Designing a nanobody against a Colwelliaceae enoyl-CoA hydratase

This site poses a problem of polarity. Its strands, loops and helix mix lysines and acidic residues with small hydrophobic patches, and a binder must compensate for the water it strips from each polar group it covers. The target is an enoyl-CoA hydratase from Colwelliaceae, possibly a single domain of it. All structures and outcomes here come from prediction, not measurement, and real binding may differ.

Target sequence: MSEKLVVGAKASLKKSFSDQDVRKFAEVSEDANPIHLDEAAASESIFKQRVVHGALVSSLFSAILGCDLPGQGTIFLGQTVSFKAPVFLNEEIEASVEVMSIHPKRAIVTFKLLALNPQGKVVIEGEAKVMALKHLI

Starting nanobody: QVQLVESGGGLVRPGGSLRLSCAASGSLSIFYIVGWYRQAPGKQRELVARINKDGITEYADSVKGRFTISRDNAKNAVYLQMNSLKPEDTAVYYCNADTGGYRSLAYWGQGTQVTVSS

The predicted pose of the binder on its target:
């Protein structure tokens, strides 16, 4: 099996975020905004219910890049994301990363980022740059 | 990382046949589902046929009875036999392979042109 990265390769991760997940993220991140934690406060918001932290949803891209594609040894250099729609608790999100370009000398790889809800609506789109291990280039 | 390379496309008259092949650079057996998609100019890419590891197939309604997908894990290849070809089958055909599951890896080939014209 070839170990080399190829343009067009894609990896994904499906996950929903429970009440417990959101509360754990609030504790570890210090983001205790009531819109994520408090049903009454969230019901008064424009979303009318609790929403998952955008940063928690976007963390799936880090998981894929570091564990799956390119995988272990990857150095996460940066990313841009645009949040296009809210994510509600227990809603299954499919996050994906796709290789868009590979800089052969610098081992910098650019990924397209996409997260979809169960209806196929884009909730996050963006781009990431990573440094991949030399043998993958 | 797996590279997929399609071959077997070309120009054929209506009613003719073509056999597309997709060669994988690594083991095809890691992929739960493999398939063929096509994209005609100005249209979205659409599923043509796919087959899972258990041999269960799915075909687009427009090709049922005319196209047959198969996979040969020993040869690391996926095939699409296309019979009774019609002008509306004209498109670039892409091979796709996906490990499946909650954590998946998927790959696409670069495509092969199929043109059905008198």
């Amino acid at each position: 099996m070839s170990e080399k990265l190829v343009v067009g390769a894609k990896a994904s991760l499906k996950k929903s975020f429970s009440d417990q997940d959101v509360r754990k993220f609030a504790e570890v991140s210090e983001d205790a905004n009531p819109i994520h934690l408090d049903e009454a406060a969230a019901s008064e918001s424009i979303f009318k219910q609790r929403v998952v932290h955008g940063a928690l949803v976007s963390s799936l891209f880090s998981a894929i890049l570091g564990c799956d594609l390119p995988g272990q040894g990857t150095i996460f250099l940066g990313q841009t994301v645009s949040f296009k729609a809210p994510v509600f608790l227990n809603e299954e999100i499919e996050a994906s990363v796709e290789v868009m370009s590979i800089h052969p000398k610098r081992a910098i790889v650019t990924f397209k980022l996409l997260a979809l809800n169960p209806q196929g609506k884009v909730v996050i789109e963006g781009e990431a740059k990573v440094m991949a291990l030399k043998h993958l280039i | 990382q797996v590279q997929l390379v399609e071959s077997g496309g070309g120009l054929v008259r209506p009613g003719g046949s073509l056999r597309l092949s997709c060669a994988a650079s690594g083991s095809l057996s890691i992929f739960y589902i493999v398939g063929w998609y096509r994209q005609a100019p100005g249209k979205q890419r659409e599923l043509v046929a796919r087959i899972n590891k258990d041999g269960i197939t799915e075909y687009a309604d427009s090709v049922k009875g005319r196209f047959t997908i198969s996979r040969d894990n020993a040869k690391n290849a996926v095939y699409l036999q296309m019979n009774s070809l019609k002008p509306e089958d004209t498109a670039v055909y892409y091979c796709n392979a996906d490990t499946g599951g909650y954590r998946s890896l998927a790959y696409w080939g670069q495509g092969t042109q199929v043109t059905v014209s008198s």

Numbering is sequential along each chain and follows no antibody scheme. Every substitution is in the nanobody and is made on the running best, initially the starting design, which the model cannot place reliably on the target.

1. R103Y and Y107V, both in CDR3, rank worse. One trades a charge for a ring, the other a ring for a small branched group. Neither design has a reliable position, so contacts cannot explain the difference. The start remains the running best.

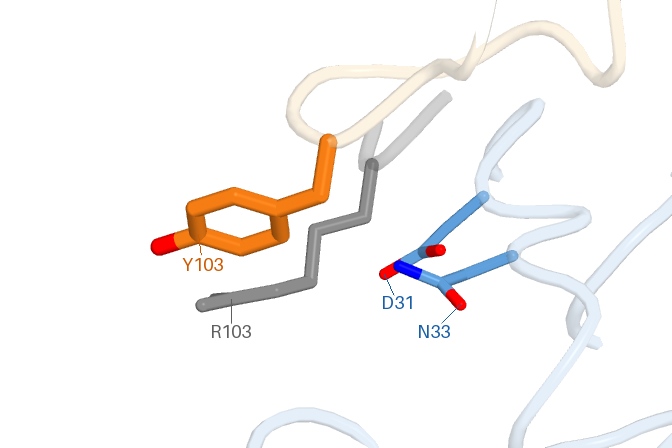
R103Y near target D31 and N33, with the old binder laid onto the new pose (old side chain gray, new orange, target residues blue). Throughout, dashed lines are the polar contacts of just the one model drawn; the discussion ignores those that don't recur across predictions.

2. Y102R in CDR3 is predicted to improve binding and is carried forward. A defined complex appears, with R102 lying against target L13 and K14 and making a main-chain hydrogen bond to K14. Binder S104 and A106 pair likewise with target S12 and K10, the alternating pattern of one strand running alongside another. Arginine's flexible stem may suit this arrangement better than a ring.

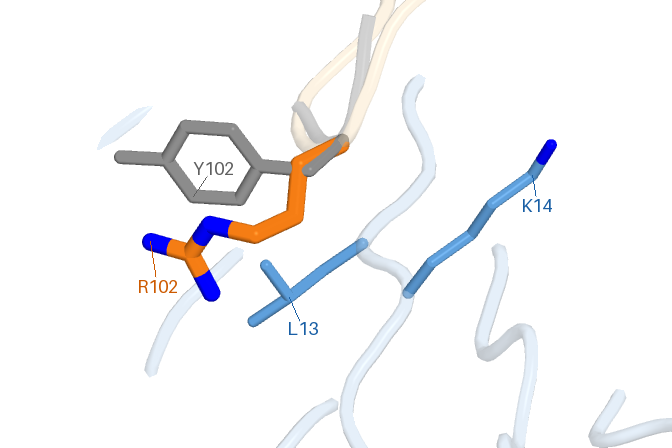
Y102R with target L13 and K14.

3. S104L with Y107F ranks far worse and is dropped. Binder S104 has both a main-chain bond and a further hydrogen bond to target S12, while Y107 rests on target A9. With both hydroxyls removed and position 104 enlarged, the model no longer finds a dependable complex. Either change could be responsible.

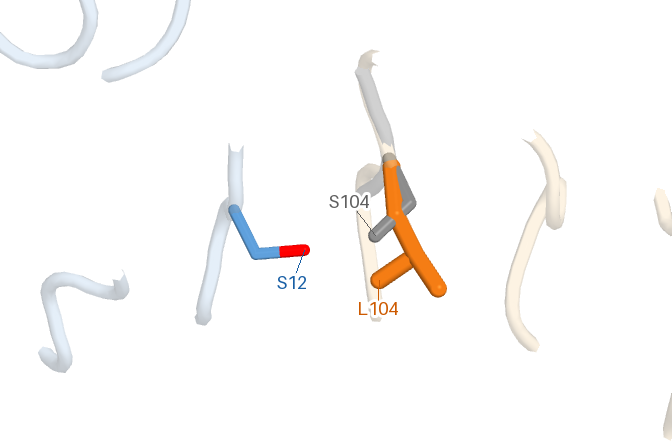
S104L with target S12.

4. S104P is strongly disfavored by the calculation and is not kept. The defined binding mode disappears, including the serine's bonds to target S12. Proline has no amide hydrogen and restricts the backbone, so it probably disrupts the strand pairing.

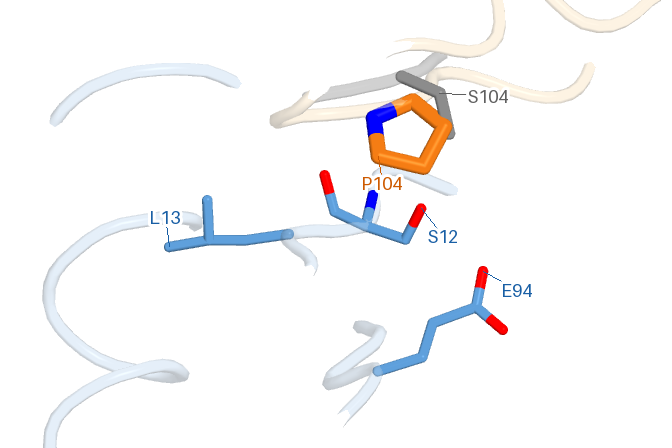
S104P laid onto the earlier design's pose, with target S12, L13 and E94.

5. L105F with A106G, in CDR3, is predicted to bind far better and becomes the running best. L105 sits against target A11, whereas F105 only grazes K10 and A11; G106 keeps the main-chain bond to K10. The new contacts are in the framework: binder Q44 meets target V122, R45 forms a salt bridge with target E98, and Q1 leaves target K4 and L5 to bond with E3. Binder S104 loses its extra bond to target S12. The pair may let the whole domain seat better, but their contributions cannot be separated.

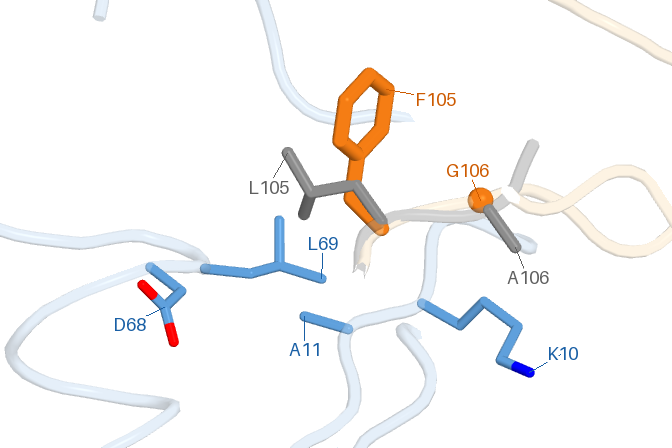
L105F and A106G with target K10, A11, D68 and L69.

6. R103Y with S104Y is predicted to impair binding severely, and neither is retained. Binder R103 lies on target L13 and forms a salt bridge with D68 in the target helix. Tyrosine cannot supply that charge, and a second ring may crowd position 104 beside target S12. The variant has no trustworthy placement.

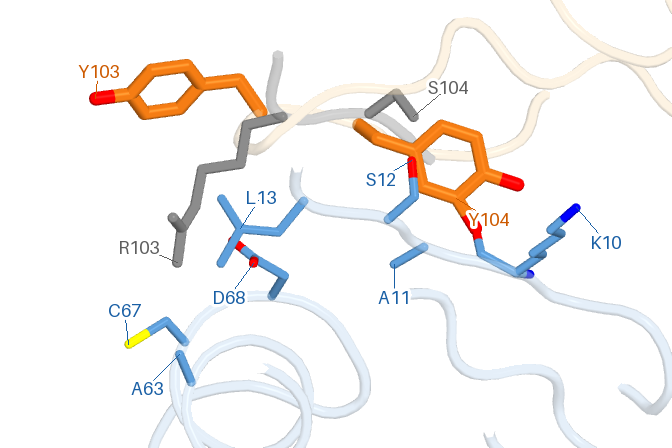
S104Y and R103Y with target K10 to L13, A63, C67 and D68.

7. N96T with R102N, both in CDR3, ranks worse and is set aside. T96 hydrogen-bonds to target K10, which N96 only brushes. N102 keeps the main-chain bond to target K14 but loses arginine's packing on L13, and binder Q1 loses its bond to target E3. These losses may outweigh the gain.

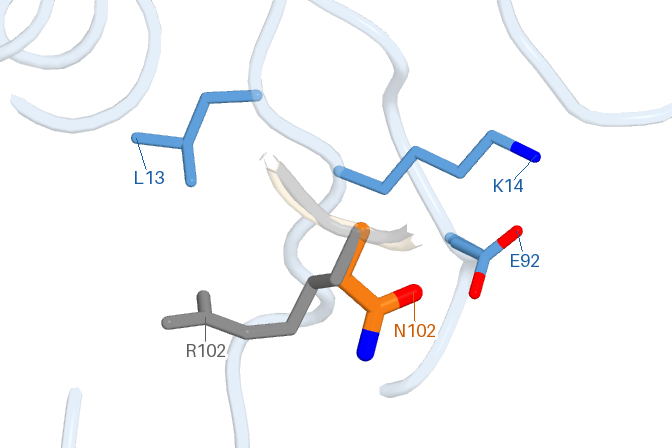
R102N with target L13, K14 and E92.

8. F105L with G106S is predicted to be very harmful, so the running best stands. L105 contacts target A11 and D68, and S106 still pairs with K10. However, the nanobody shifts, and its Q1, Q44 and R45 lose their contacts with target E3, V122 and E98. Closer local packing seems to come at the expense of the framework's fit.

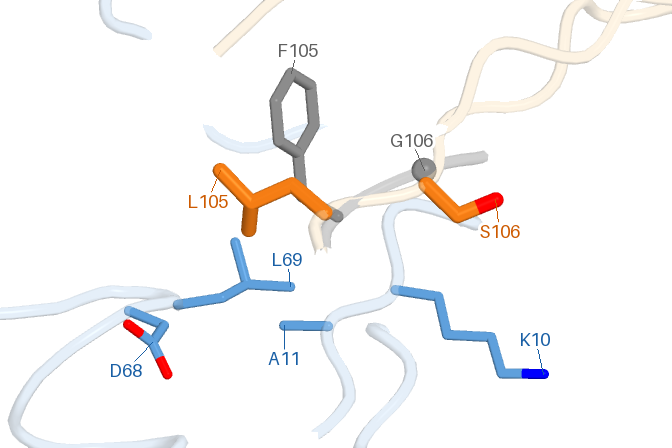
F105L and G106S with target K10, A11, D68 and L69.

9. G106Y with Y107M ranks far worse and is discarded. In the running best, G106 pairs with target K10 and Y107 covers target V6 and A9; the variant cannot be placed with confidence. A ring replacing glycine could obstruct the close approach of the backbones, though losing Y107 may also matter.

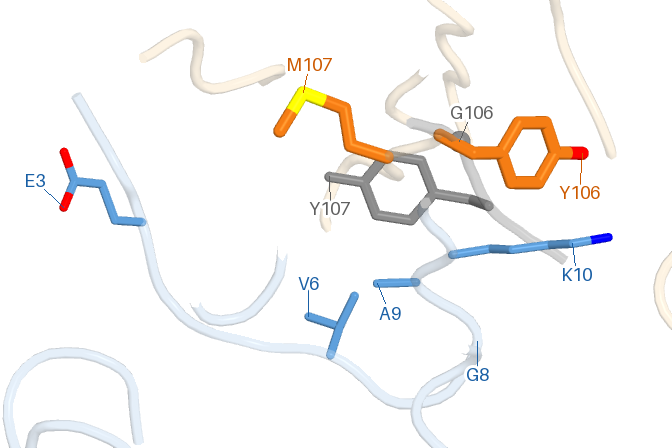
G106Y and Y107M with target E3, V6, G8, A9 and K10.

10. With R102S and Y107D, the design is predicted to bind far worse, and both are dropped. Again no reliable complex forms. Serine probably cannot cover target L13 as arginine does, and aspartate is a poor chemical match for nonpolar target V6 and A9.

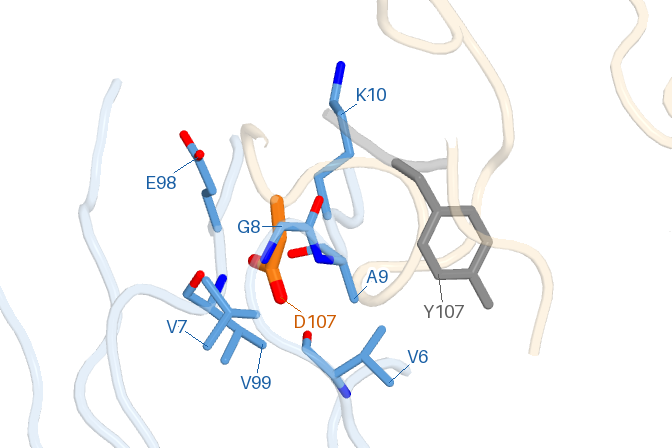
Y107D laid onto the earlier design's pose, with target V6 to K10, E98 and V99.

11. D98L with F105L, both in CDR3, is strongly disfavored and goes no further. L98 exchanges a salt bridge to target K10 for packing along K10, A11 and S12, while L105 meets target A11 and D68. The nanobody moves, bringing its Y32 onto target E94 and its Y37 onto target G8 and K10, but losing the framework contacts with target E3, V122 and E98. The new contacts apparently do not repay those lost.

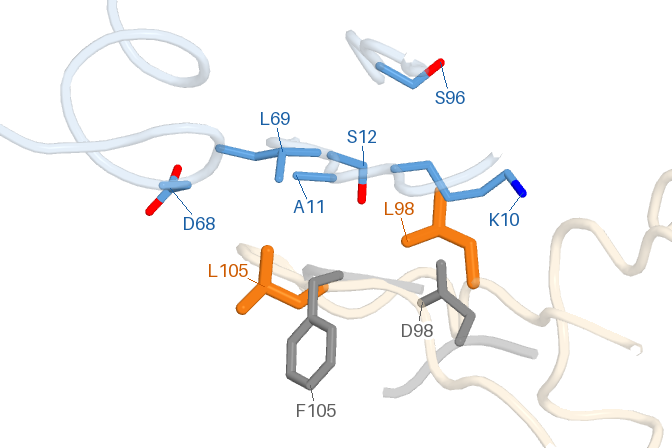
D98L and F105L with target K10, A11, S12, D68, L69 and S96.

12. D98S with F105L ranks far worse and is not adopted. S98 gives up the salt bridge to target K10 and finds no lasting partner, while L105 rests on target A11. Binder Q44 and R45 lose target V122 and E98, although R45 also escapes the like charge of target K112. Since position 105 changes too, the cost of removing D98 alone is unknown.

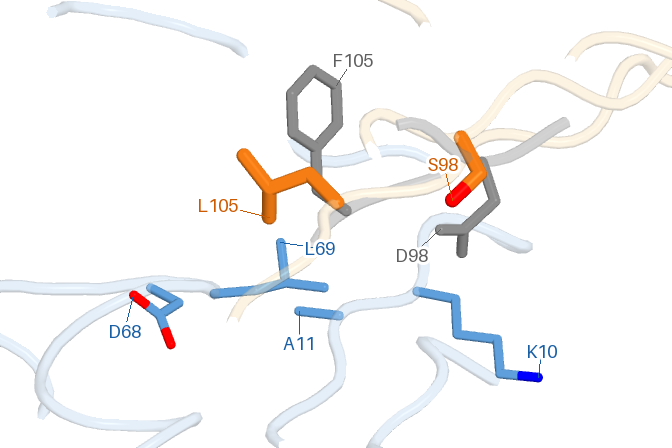
F105L and D98S with target K10, A11, D68 and L69.

13. Y107N is predicted to impair binding, and tyrosine stays. Asparagine only skims the target from V6 to K10, where the ring lies firmly on V6 and A9. Binder F105 gains packing on target A11 and D68, but Q1 loses its bond to target E3. A short polar side chain seems unable to cover this nonpolar patch.

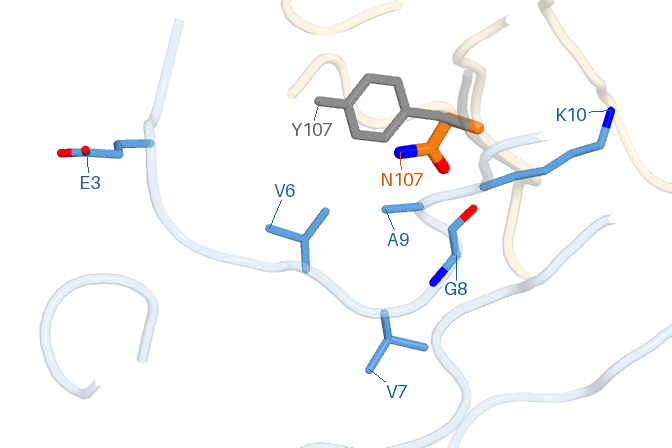
Y107N with target E3 and V6 to K10.

14. F105M ranks far worse and is rejected. Methionine settles against target A11 and L69, making more contact than phenylalanine, and binder S104 regains its extra bond to target S12, while Q1 loses its bond to target E3. This single change shows that the calculation strongly prefers F105, although the contacts do not explain why.

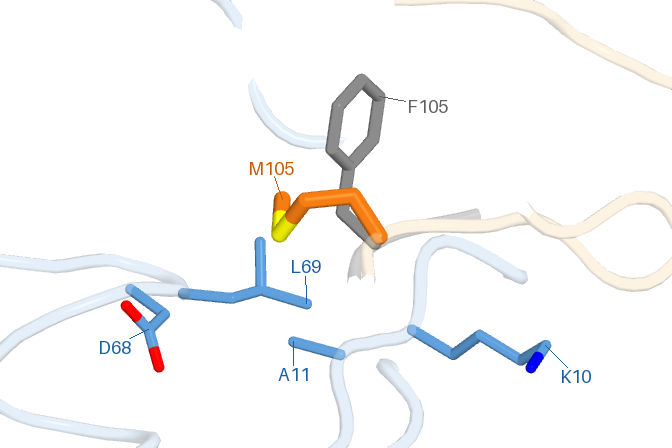
F105M with target K10, A11, D68 and L69.

15. Y107S is disfavored, leaving the running best unchanged. Serine makes only glancing contact with target G8, A9 and K10, and binder Q44 leaves target V122, despite added contacts at binder S104 and F105. As with asparagine, losing the packing on target V6 and A9 is a likely cause.

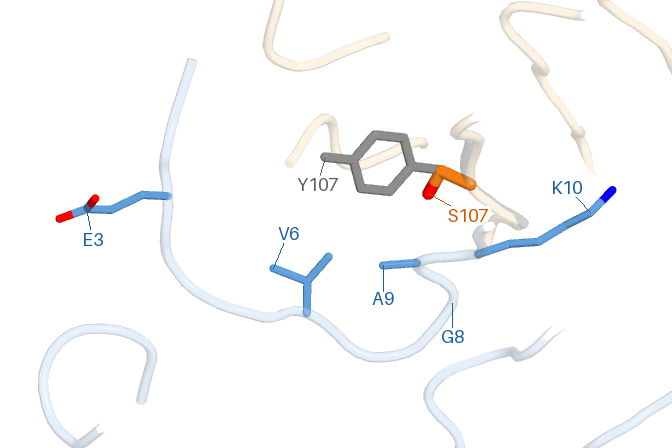
Y107S with target E3, V6, G8, A9 and K10.

16. Y32D in CDR1 with N96D in CDR3 is predicted to be helpful and gives a new running best. D96 packs against target K10 and forms a salt bridge with it, where asparagine makes only slight contact. Binder D98 now packs on the same lysine, and S104 recovers its extra bond to target S12. Position 32 has no persistent contact before or after. Better charge pairing at K10 is the likely explanation, though an indirect effect of D32 cannot be excluded.

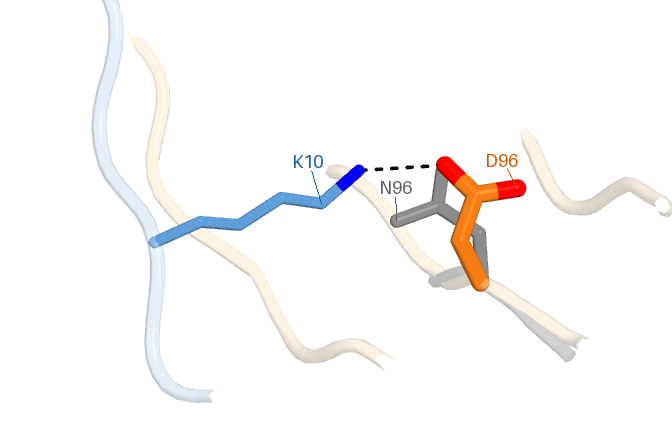
N96D with target K10.

17. Y107W ranks worse and is not kept. Tryptophan retains target A9 but loses V6. Binder Q44 and D98 lose their packing on target V122 and K10, while binder R102 and F105 gain contact with target L13 and D68. With smaller and larger replacements both disfavored, tyrosine's shape appears to matter more than sheer bulk.

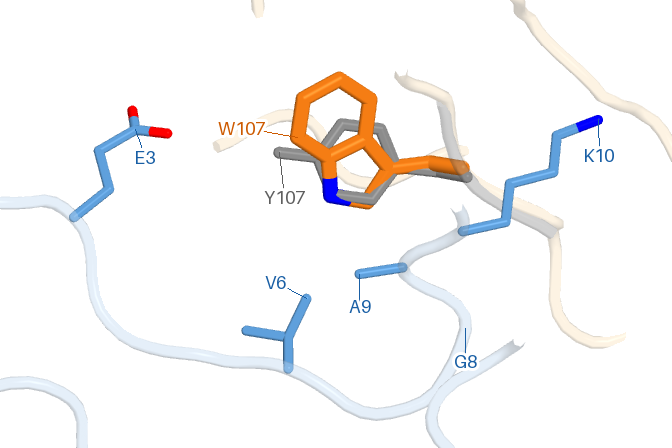
Y107W with target E3, V6, G8, A9 and K10.

The best design overall comes from trial 16 and carries Y32D, N96D, Y102R, L105F and A106G. It ranks far better than the start, and its interface is predicted with confidence.

Final nanobody: QVQLVESGGGLVRPGGSLRLSCAASGSLSIFDIVGWYRQAPGKQRELVARINKDGITEYADSVKGRFTISRDNAKNAVYLQMNSLKPEDTAVYYCDADTGGRRSFGYWGQGTQVTVSS

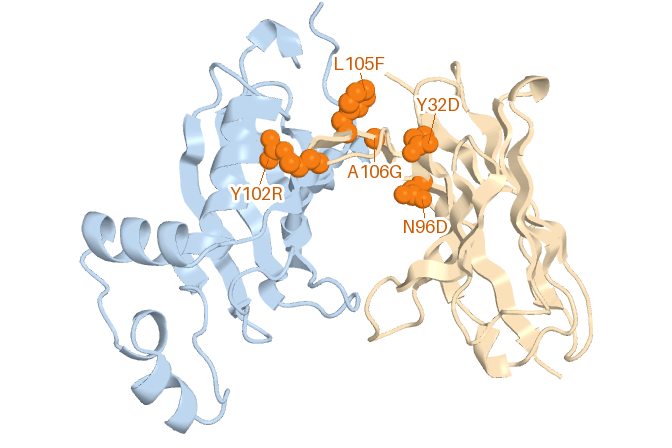
The final complex, with the target pale blue, the binder pale orange and side chains that differ from the start as orange spheres.

The predictions favor a binder that extends the target's strand, with the main chains of binder R102, S104, G106 and W108 bonding to target K14, S12, K10 and G8. Around this pairing, they favor acids at binder 96 and 98 for target K10, arginine at 102 along target K14, arginine at 103 for target L13 and D68, and tyrosine at 107 over target V6 and A9. Serine at 104, phenylalanine at 105 and glycine at 106 complete the preferred loop, although glycine is never tested alone. The framework contributes too, with binder Q1 on target E3, Q44 on target V122 and E125, and R45 paired with target E98.

The calculation disfavors proline at binder 104 and both small polar residues and tryptophan at 107. Combinations that add bulk at 104 or 106, or remove the charge at 98, 102 or 103, also rank worse. Flexible hydrophobic replacements for F105 are best avoided: they touch the target more, yet every design that gives up this ring is predicted to bind far worse.